# Designing a nanobody against the rim and pocket of a cupin-family protein

The target is a quercetin dioxygenase-like cupin family protein, and the binder is a nanobody. Cupins are built around a small β-barrel, and this site joins two kinds of surface. One is nonpolar, lined by target residues such as I42, L50, L94 and L104. The other is polar and charged: R16, R24, R38 and K108 bring positive charge, E27 and E54 negative charge, and H33, H53 and H92 lie among them. A binder has to bury greasy side chains without leaving its charged neighbors unpaired.

Target sequence: MQKLSLDAKAREHLERAAASSTGRSAETLYGGHEHALRQTLIALRAGTTLSEHENPGEATVLVLRGRVRLRSGEESWEGMAGDLLLVPPARHSLEALEDAATLLTVVKAG

Starting nanobody sequence: QVQLVESGGGLVQAGGSLRLSCAASRSDLLITKMGWYRQAPGKQRELVADIKSTGTINYADSVKGRFTIARDNAKNTAYLQMNSLKPEDTAVYYCNAEVVWHPEWDLWGQGTQVTVSS

Here is the predicted structure of the unmutated complex.
């Protein structure tokens, strides 16, 4: 049995993202090759974007700190701490409007 | 298309050393974990070592103290230094990378043969 603090992980990875040349830091907190479920903490320095792509399955983004924008085509939705962004099945991108930490949850299709 | 490019395998006598490397074809990928698995003839593929982008390392018990894994996050490249090799280390070694925010979550290398002779 194991417990993780999302607050602590968010703080850690925000510091790593600030020090990173790419403005990004991530750590998978649950999952792997043998699991359908994967939960990954992603921290982004303000202005950093994760490029547009399609999901390999169903996904949500929980905003832990800061503010982000999820974009798909001409539509977008902003989220801040406490918001759960429902990721569309179409191509999408994620931009940090402020230094931000999120929890990405993905379930593989199949 | 994203690929893992592997190098460093070969034939070596027992007690010898080899150094494997594995580089993602794109440095702009967000990779949370890189590592090696190995598969000997007639056996299941097993974890050898992995390393998270945070620096956390996990080794299989059978290689602890003999193998050392490292990564260069800026280059999306990992290295496995294999010392004190034994015949039972003979296997095909596959590099693996866990990719975030990408259609292909897990990338696998083509595999590189490591053969340790007595």

Residue numbers count along each chain, so they differ from customary antibody numbering. All the structures and all the outcomes below are computational predictions, not measured results. They are best read as a structure prediction model's reasonable guesses about binding.

In the starting model, W101 of the binder's CDR3 filled the nonpolar pocket, touching target L50, V61, L94 and L104 and the histidines H53 and H92. Nearby, D106 paired with target R38. CDR1 lay along target A26 to T28, while CDR2 reached R16, A26 and E27.

## 1. T32H and P103Q

The mutant carrying T32H and P103Q ranked worse than the parent sequence, which stayed unchanged. In CDR1, T32 had touched target A26 and E27 and hydrogen-bonded to T28. H32 shifted to E27 and T28, with its side chain bonding to the T28 backbone. In CDR3, Q103 gave up P103's contact with target H53 for a backbone-to-backbone hydrogen bond with E54. Losing the nonpolar contact at A26 may have contributed, though the two mutations were not separated.

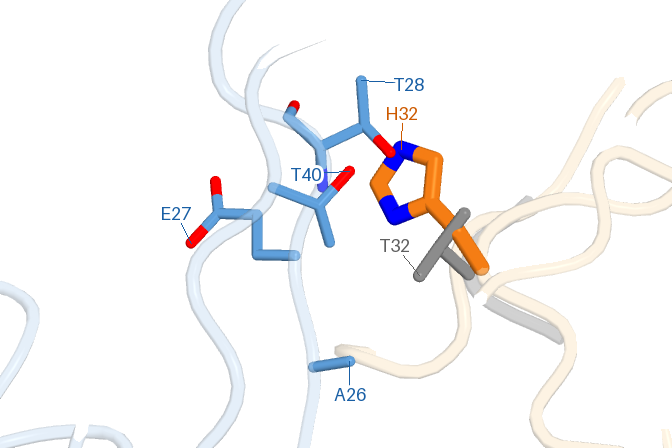
Close-up of T32H, with the old side chain in gray, the new one in orange and target residues A26, E27, T28 and T40 in blue. In every panel, a dashed line is a polar contact in that particular model; the text counts only contacts that most of the models share.

## 2. E98W and V100T

With E98W and V100T, both in CDR3, the mutant was a better predicted binder and became the parent sequence. E98 had hydrogen-bonded to target T28 and rested against R38. W98 spread over T28, G31, G32 and R38, while T100 kept V100's contacts with T40 and I42. The broad aromatic ring probably covered this part of the target more fully, but the pair was tested together, so neither mutation can claim the gain.

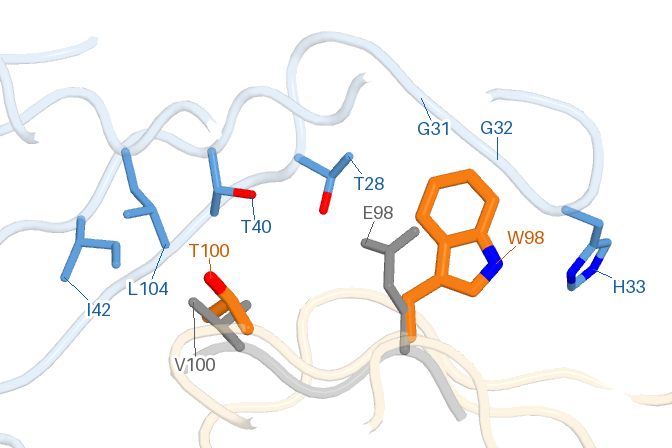
Close-up of E98W and V100T beside target residues T28, G31, G32, H33, T40, I42 and L104.

## 3. L30W, T54V, G55T and T100V

Combining L30W, T54V, G55T and T100V was predicted to be severely damaging, and the parent sequence was kept. W30 actually touched more of the target than L30 had, adding R24, S25 and L50 to A26 and I42. V54, however, lost T54's contacts with R16 and E27, including a backbone hydrogen bond to R16. The D28 backbone bond to R24 and the S53 side-chain bond to the A26 backbone also vanished. V100 still met T40 and I42, and position 55 touched nothing before or after. The scattered losses in CDR1 and CDR2 plausibly outweighed the tryptophan's extra contact.

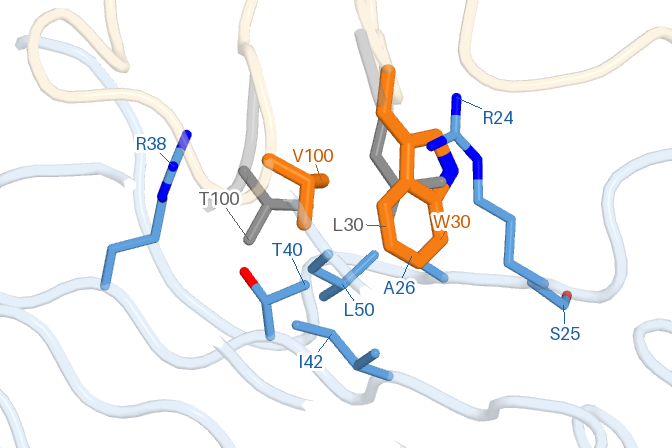
Close-up of L30W and T100V with target residues R24, S25, A26, R38, T40, I42 and L50.

## 4. S53N, T54S, H102P and D106Q

The S53N, T54S, H102P and D106Q mutant was expected to bind far more weakly, so none of its mutations was carried forward. N53 only grazed target S25 and A26, without S53's hydrogen bond to the A26 backbone. S54 kept the backbone bond to R16 but lost the surrounding contact with R16 and E27. P102 gained contact with H53, and T100 a hydrogen bond to T40. At position 106, the salt bridge to target R38 disappeared. Glutamine is neutral and cannot replace that charge pairing, a likely part of the cost.

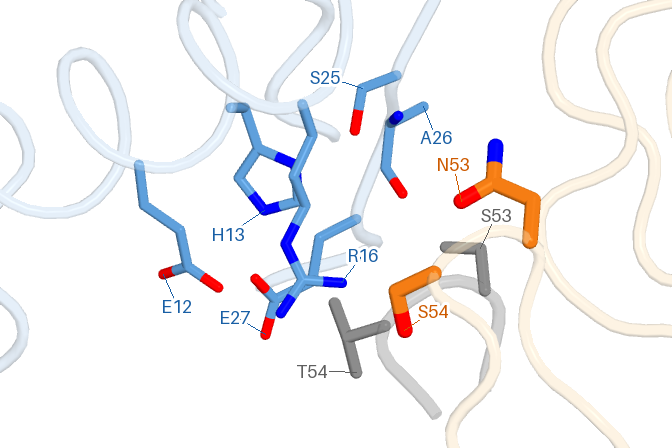
Close-up of S53N and T54S near target residues E12, H13, R16, S25, A26 and E27.

## 5. H102S and P103R

For H102S with P103R, predicted binding was essentially unchanged, and the parent sequence stayed as it was. S102 lay lightly against target H53, E54 and P56, where H102 had made no lasting contact. R103 exchanged P103's contact with H53 for a salt bridge and a backbone-to-backbone hydrogen bond with E54. Arginine's positive charge suits that glutamate, yet the contacts do not explain why the new pairing brought no predicted benefit here.

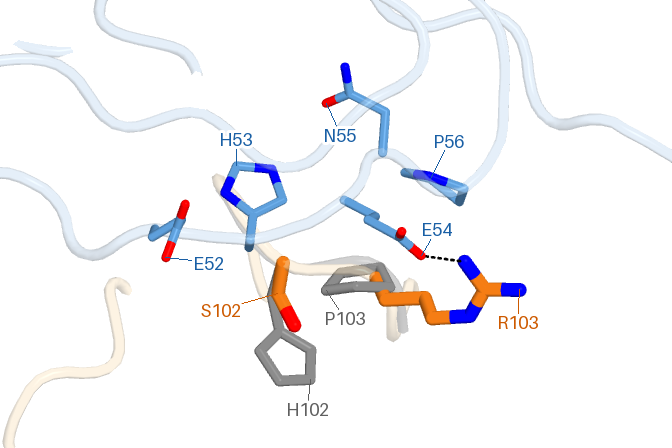
Close-up of H102S and P103R beside target residues E52, H53, E54, N55 and P56.

## 6. L29I and D106N

L29I and D106N together made a poorer predicted binder, leaving the parent sequence in place. The CDR1 change did little visible: leucine and isoleucine both just reached target R24. In CDR3, N106 settled against target H33 but no longer formed D106's salt bridge with R38. W98 also moved off R38, and W105 off V107. Asparagine is close to aspartate in size but uncharged, so the missing charge is a reasonable explanation for at least some of the loss.

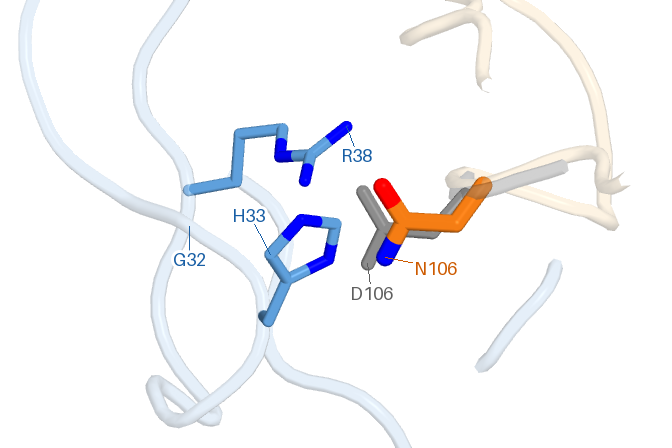
Close-up of D106N with target residues G32, H33 and R38.

## 7. T100F and D106L

The T100F and D106L mutant ranked far worse, and both mutations were dropped. The model did not settle on a dependable placement for it, so its new contacts cannot be read. In the parent sequence, T100 sat against target T40 and I42, and D106 paired with R38. Leucine has no charge with which to keep that pairing, which may have contributed, but the share belonging to T100F is unknown.

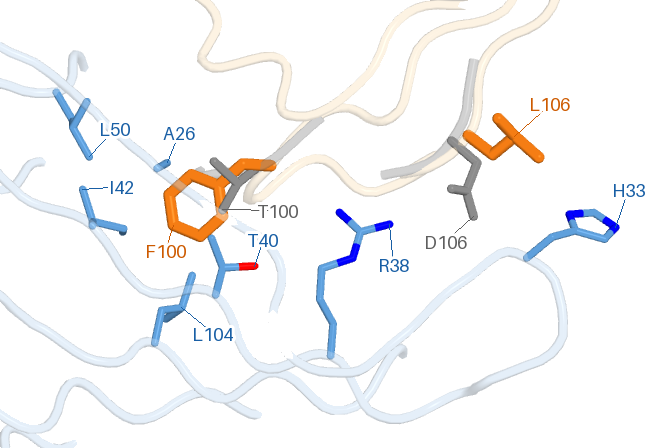
Close-up of T100F and D106L around target residues A26, H33, R38, T40, I42, L50 and L104.

## 8. L30V and W98S

Pairing L30V with W98S was expected to hurt binding badly, and the parent sequence was retained. V30 touched target R24 but lost L30's contacts with A26 and I42. S98 reached nothing, abandoning the surface that W98 had covered at T28, G31, G32 and R38. Both replacements are smaller than the originals, so the likeliest reason is that less of the interface was buried. How much each contributed remains open.

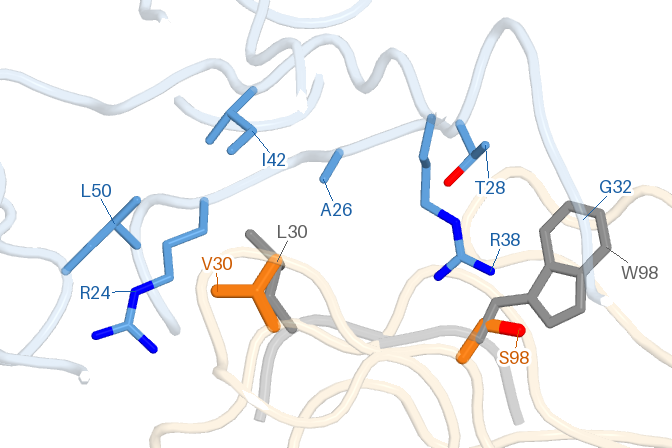
Close-up of L30V and W98S with target residues R24, A26, T28, G32, R38, I42 and L50.

## 9. T32K, W98Y, H102K and D106S

T32K, W98Y, H102K and D106S were tried together, and the mutant was a far poorer predicted binder. The parent sequence therefore did not change. No trustworthy pose emerged, so there are no new contacts to interpret. What stood to be lost was T32's contact with target A26, E27 and T28, W98's broad coverage, and D106's salt bridge with R38. Serine cannot supply aspartate's negative charge, one plausible cost among four mutations that were not separated.

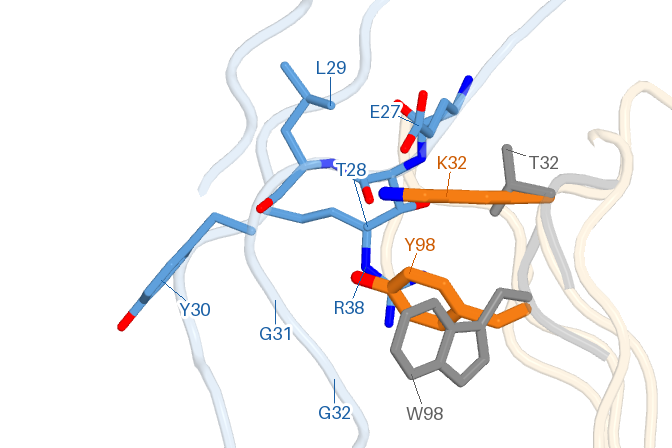
Close-up of T32K and W98Y laid onto the earlier design's pose, with target residues E27, T28, L29, Y30, G31, G32 and R38.

## 10. L29T and T54W

Predicted binding was much weaker with L29T and T54W, and neither mutation was adopted. W54 preserved the backbone hydrogen bond to target R16 and the contact with E27, but no longer rested against R16. T29 lost L29's slight touch on R24, and W98 left R38. There were gains too: L30 reached L50, and D106 hydrogen-bonded to H33. These modest exchanges do not account for so large a predicted drop.

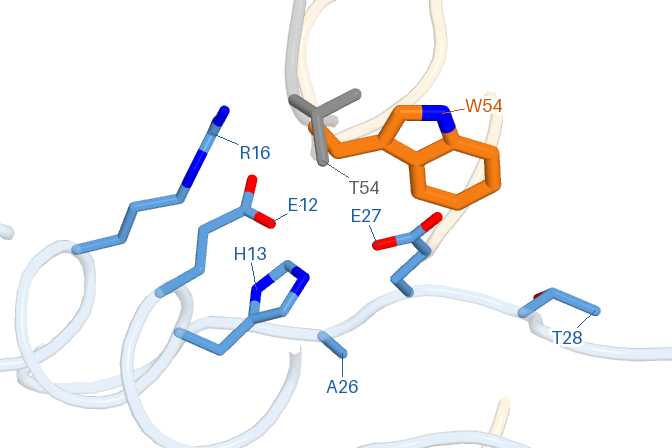
Close-up of T54W near target residues E12, H13, R16, A26, E27 and T28.

## 11. S53F and N96H

The S53F and N96H mutant ranked worse, so the parent sequence carried on unaltered. S53 had used its side chain to hydrogen-bond to the backbone of target A26. F53 lay against S25 instead and could not replace that bond, because its ring has no conventional hydrogen-bonding group. That loss probably mattered. H96 also lost N96's faint contact with H33, and W98 moved away from R38, so the blame cannot be assigned to position 53 alone.

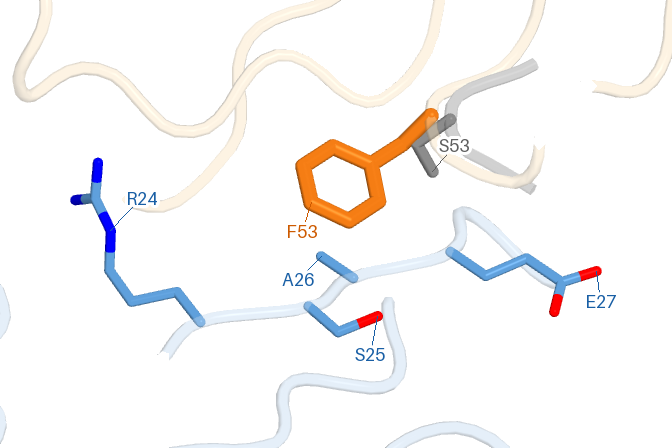
Close-up of S53F with target residues R24, S25, A26 and E27.

## 12. T32Y, S53A, N96A and P103E

Together, T32Y, S53A, N96A and P103E were predicted to be highly damaging, and all four were set aside. Again the model gave no reliable placement. The parent sequence had T32 against target A26 and E27, S53 bonded to the A26 backbone, N96 just touching H33, and P103 against H53. Alanine cannot make serine's side-chain hydrogen bond, so S53A may have been part of the problem. The contributions of the others cannot be resolved.

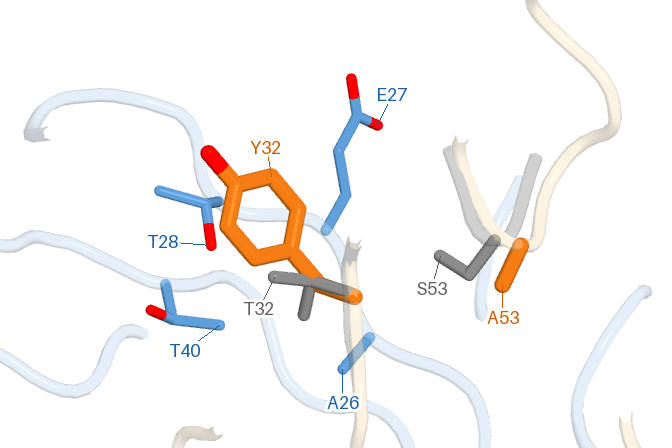
Close-up of T32Y and S53A laid onto the earlier design's pose, with target residues A26, E27, T28 and T40.

## 13. L30A and N96D

L30A plus N96D gave a mutant with far weaker predicted binding, and the parent sequence was kept. A30 made only slight contact with target R24 and A26, and lost I42. D96, by contrast, gained a hydrogen bond to H33, and the backbones of S27 and L29 each gained one to R24. W105 lost V106 and V107. Alanine's small side chain probably left the nonpolar patch near I42 poorly filled, despite the added polar contacts.

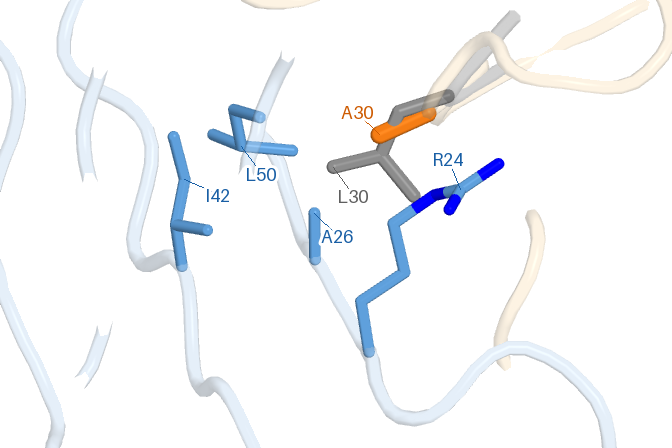
Close-up of L30A with target residues R24, A26, I42 and L50.

## 14. T32D and T54D

Introducing T32D and T54D was expected to be strongly harmful, so the parent sequence remained. D32 hydrogen-bonded to both the side chain and backbone of target T28, but lost A26. D54 still lay against R16, though without the backbone hydrogen bond, and its negative charge came close to that of E27. Repulsion between those like charges is a plausible penalty. New hydrogen bonds from the binder's R26 to S51 and from D106 to H33 did not rescue the prediction.

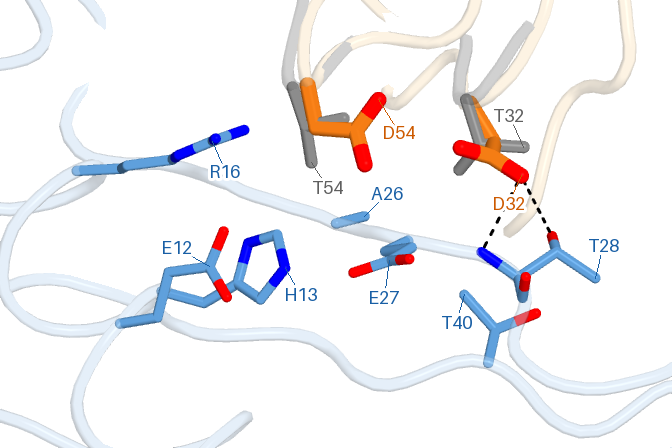
Close-up of T32D and T54D near target residues E12, H13, R16, A26, E27, T28 and T40.

## 15. H102S and W105L

The mutant combining H102S and W105L ranked better and became the new parent sequence. L105 kept the backbone hydrogen bond to target R38 and the contacts with R38, V106 and K108, exchanging V107 for P56. S102 lightly touched H53, E54 and P56. Elsewhere, K52 formed a salt bridge with E27, and L30 reached R24. A compact nonpolar side chain may fit position 105 better than the large indole, although H102S came along with it.

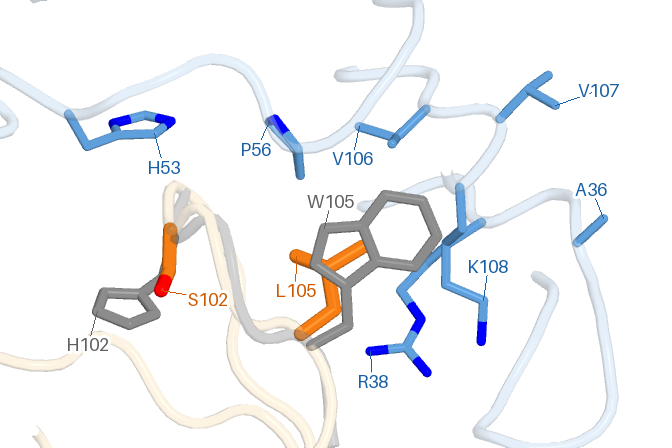
Close-up of H102S and W105L with target residues A36, R38, H53, P56, V106, V107 and K108.

## 16. S27D and S53R

S27D and S53R made a much poorer predicted binder, and the parent sequence was left alone. D27 came only lightly near target R24. R53 grazed T22, R24 and A26, losing S53's hydrogen bond to the A26 backbone. It also placed positive charge near R24, a likely source of strain. K52 and T54 lost contact with E27, while W98 and E104 gained contact with R38, which evidently did not compensate in the prediction.

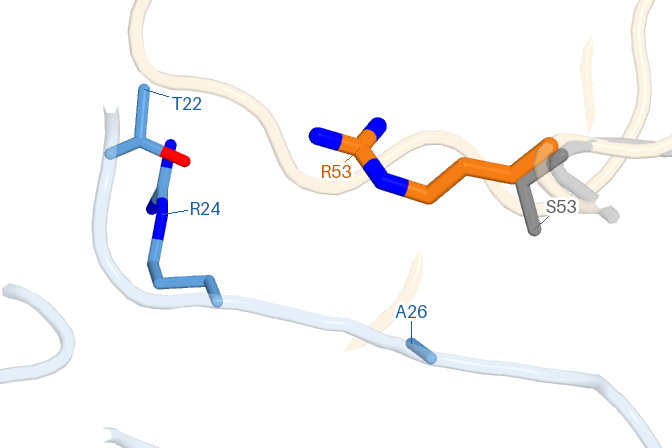
Close-up of S53R with target residues T22, R24 and A26.

## 17. L30F, K52R, P103R and L105I

L30F, K52R, P103R and L105I were together predicted to be advantageous, and all four entered the parent sequence. F30 extended L30's contacts from target R24 and A26 to S25, I42 and L50. R103 formed a salt bridge and a backbone-to-backbone hydrogen bond with E54, a sensible match of opposite charges. I105 kept R38, P56 and K108 but lost V106. R52 lost K52's salt bridge with E27, so not every change looked favorable. The gain belongs to the group.

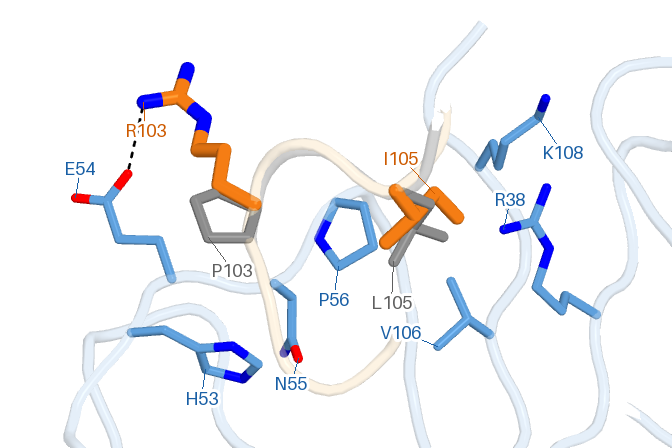
Close-up of P103R and L105I with target residues R38, H53, E54, N55, P56, V106 and K108.

## 18. D28Q and T100Y

With D28Q and T100Y the mutant ranked worse, and the parent sequence stood. Q28 lost the backbone hydrogen bond that D28 had made to target R24. Y100 gained A26 and I42 while keeping T40, but F30 lost S25, A26 and I42. The larger tyrosine may have taken space that F30 had been using, so one aromatic contact was traded for another.

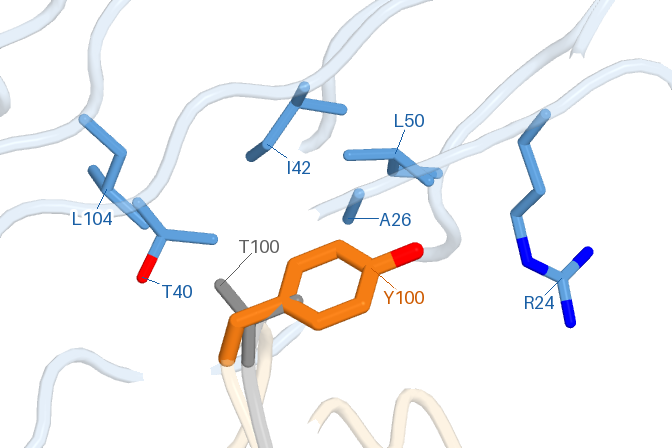
Close-up of T100Y with target residues R24, A26, T40, I42, L50 and L104.

## 19. D28F and S102I

The D28F and S102I mutant was expected to bind far less well, so neither mutation was kept. F28 retained the backbone hydrogen bond to target R24. I102 grazed S51, E52, H53 and E54, but S102's backbone bond to H53 was gone. R103 also lost its backbone bond with E54, and W98 its hydrogen bond to H33. Isoleucine's extra bulk may have disturbed this stretch of CDR3, though D28F cannot be excluded as a contributor.

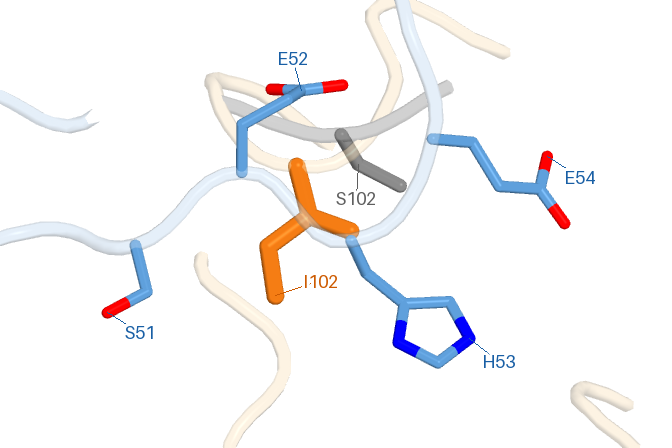
Close-up of S102I with target residues S51, E52, H53 and E54.

## The final design and what this target wants

The overall best was the mutant from section 17, which ranked far better than the starting nanobody. It carried L30F, K52R, E98W, V100T, H102S, P103R and W105I.

Final nanobody sequence: QVQLVESGGGLVQAGGSLRLSCAASRSDLFITKMGWYRQAPGKQRELVADIRSTGTINYADSVKGRFTIARDNAKNTAYLQMNSLKPEDTAVYYCNAWVTWSREIDLWGQGTQVTVSS

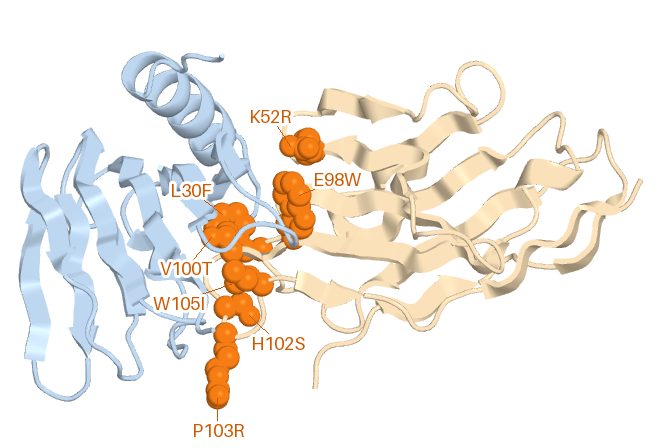
The whole final complex, with the target in pale blue, the binder in pale orange and the side chains that differ from the start as orange spheres.

The predictions favor a nonpolar core framed by matched polar contacts. W101 is the central anchor in the model, reaching target L50, L94 and L104, but it was never varied. Position 30 appears to want a sizable nonpolar side chain: phenylalanine was in a winning group, while valine and alanine were in losing ones. Tryptophan also lost, but alongside disruptive companions. At 98, tryptophan is favored for its broad coverage of T28 and G32; serine and tyrosine appeared only in losing mutants. At 105, leucine and then isoleucine accompanied gains.

Position 106 should keep aspartate, whose negative charge pairs with target R38 and, in the final model, K108. Asparagine, glutamine, serine and leucine all appeared in losing mutants. At 103, arginine suits E54, though its predicted benefit depended on context. Serine looks safest at 53, where its side chain bonds to the A26 backbone, and threonine at 32 and 54; every replacement tried at these three positions coincided with a loss. Threonine at 100 and serine at 102 also seem preferable to bulkier choices.

What to avoid, then, is shrinking the nonpolar contacts at 30 and 98, removing the charge at 106, placing negative charge near E27 or positive charge near R24, and crowding 100 or 102. Every mutation was tested in combination with at least one other, so these are preferences to test singly, not settled rules.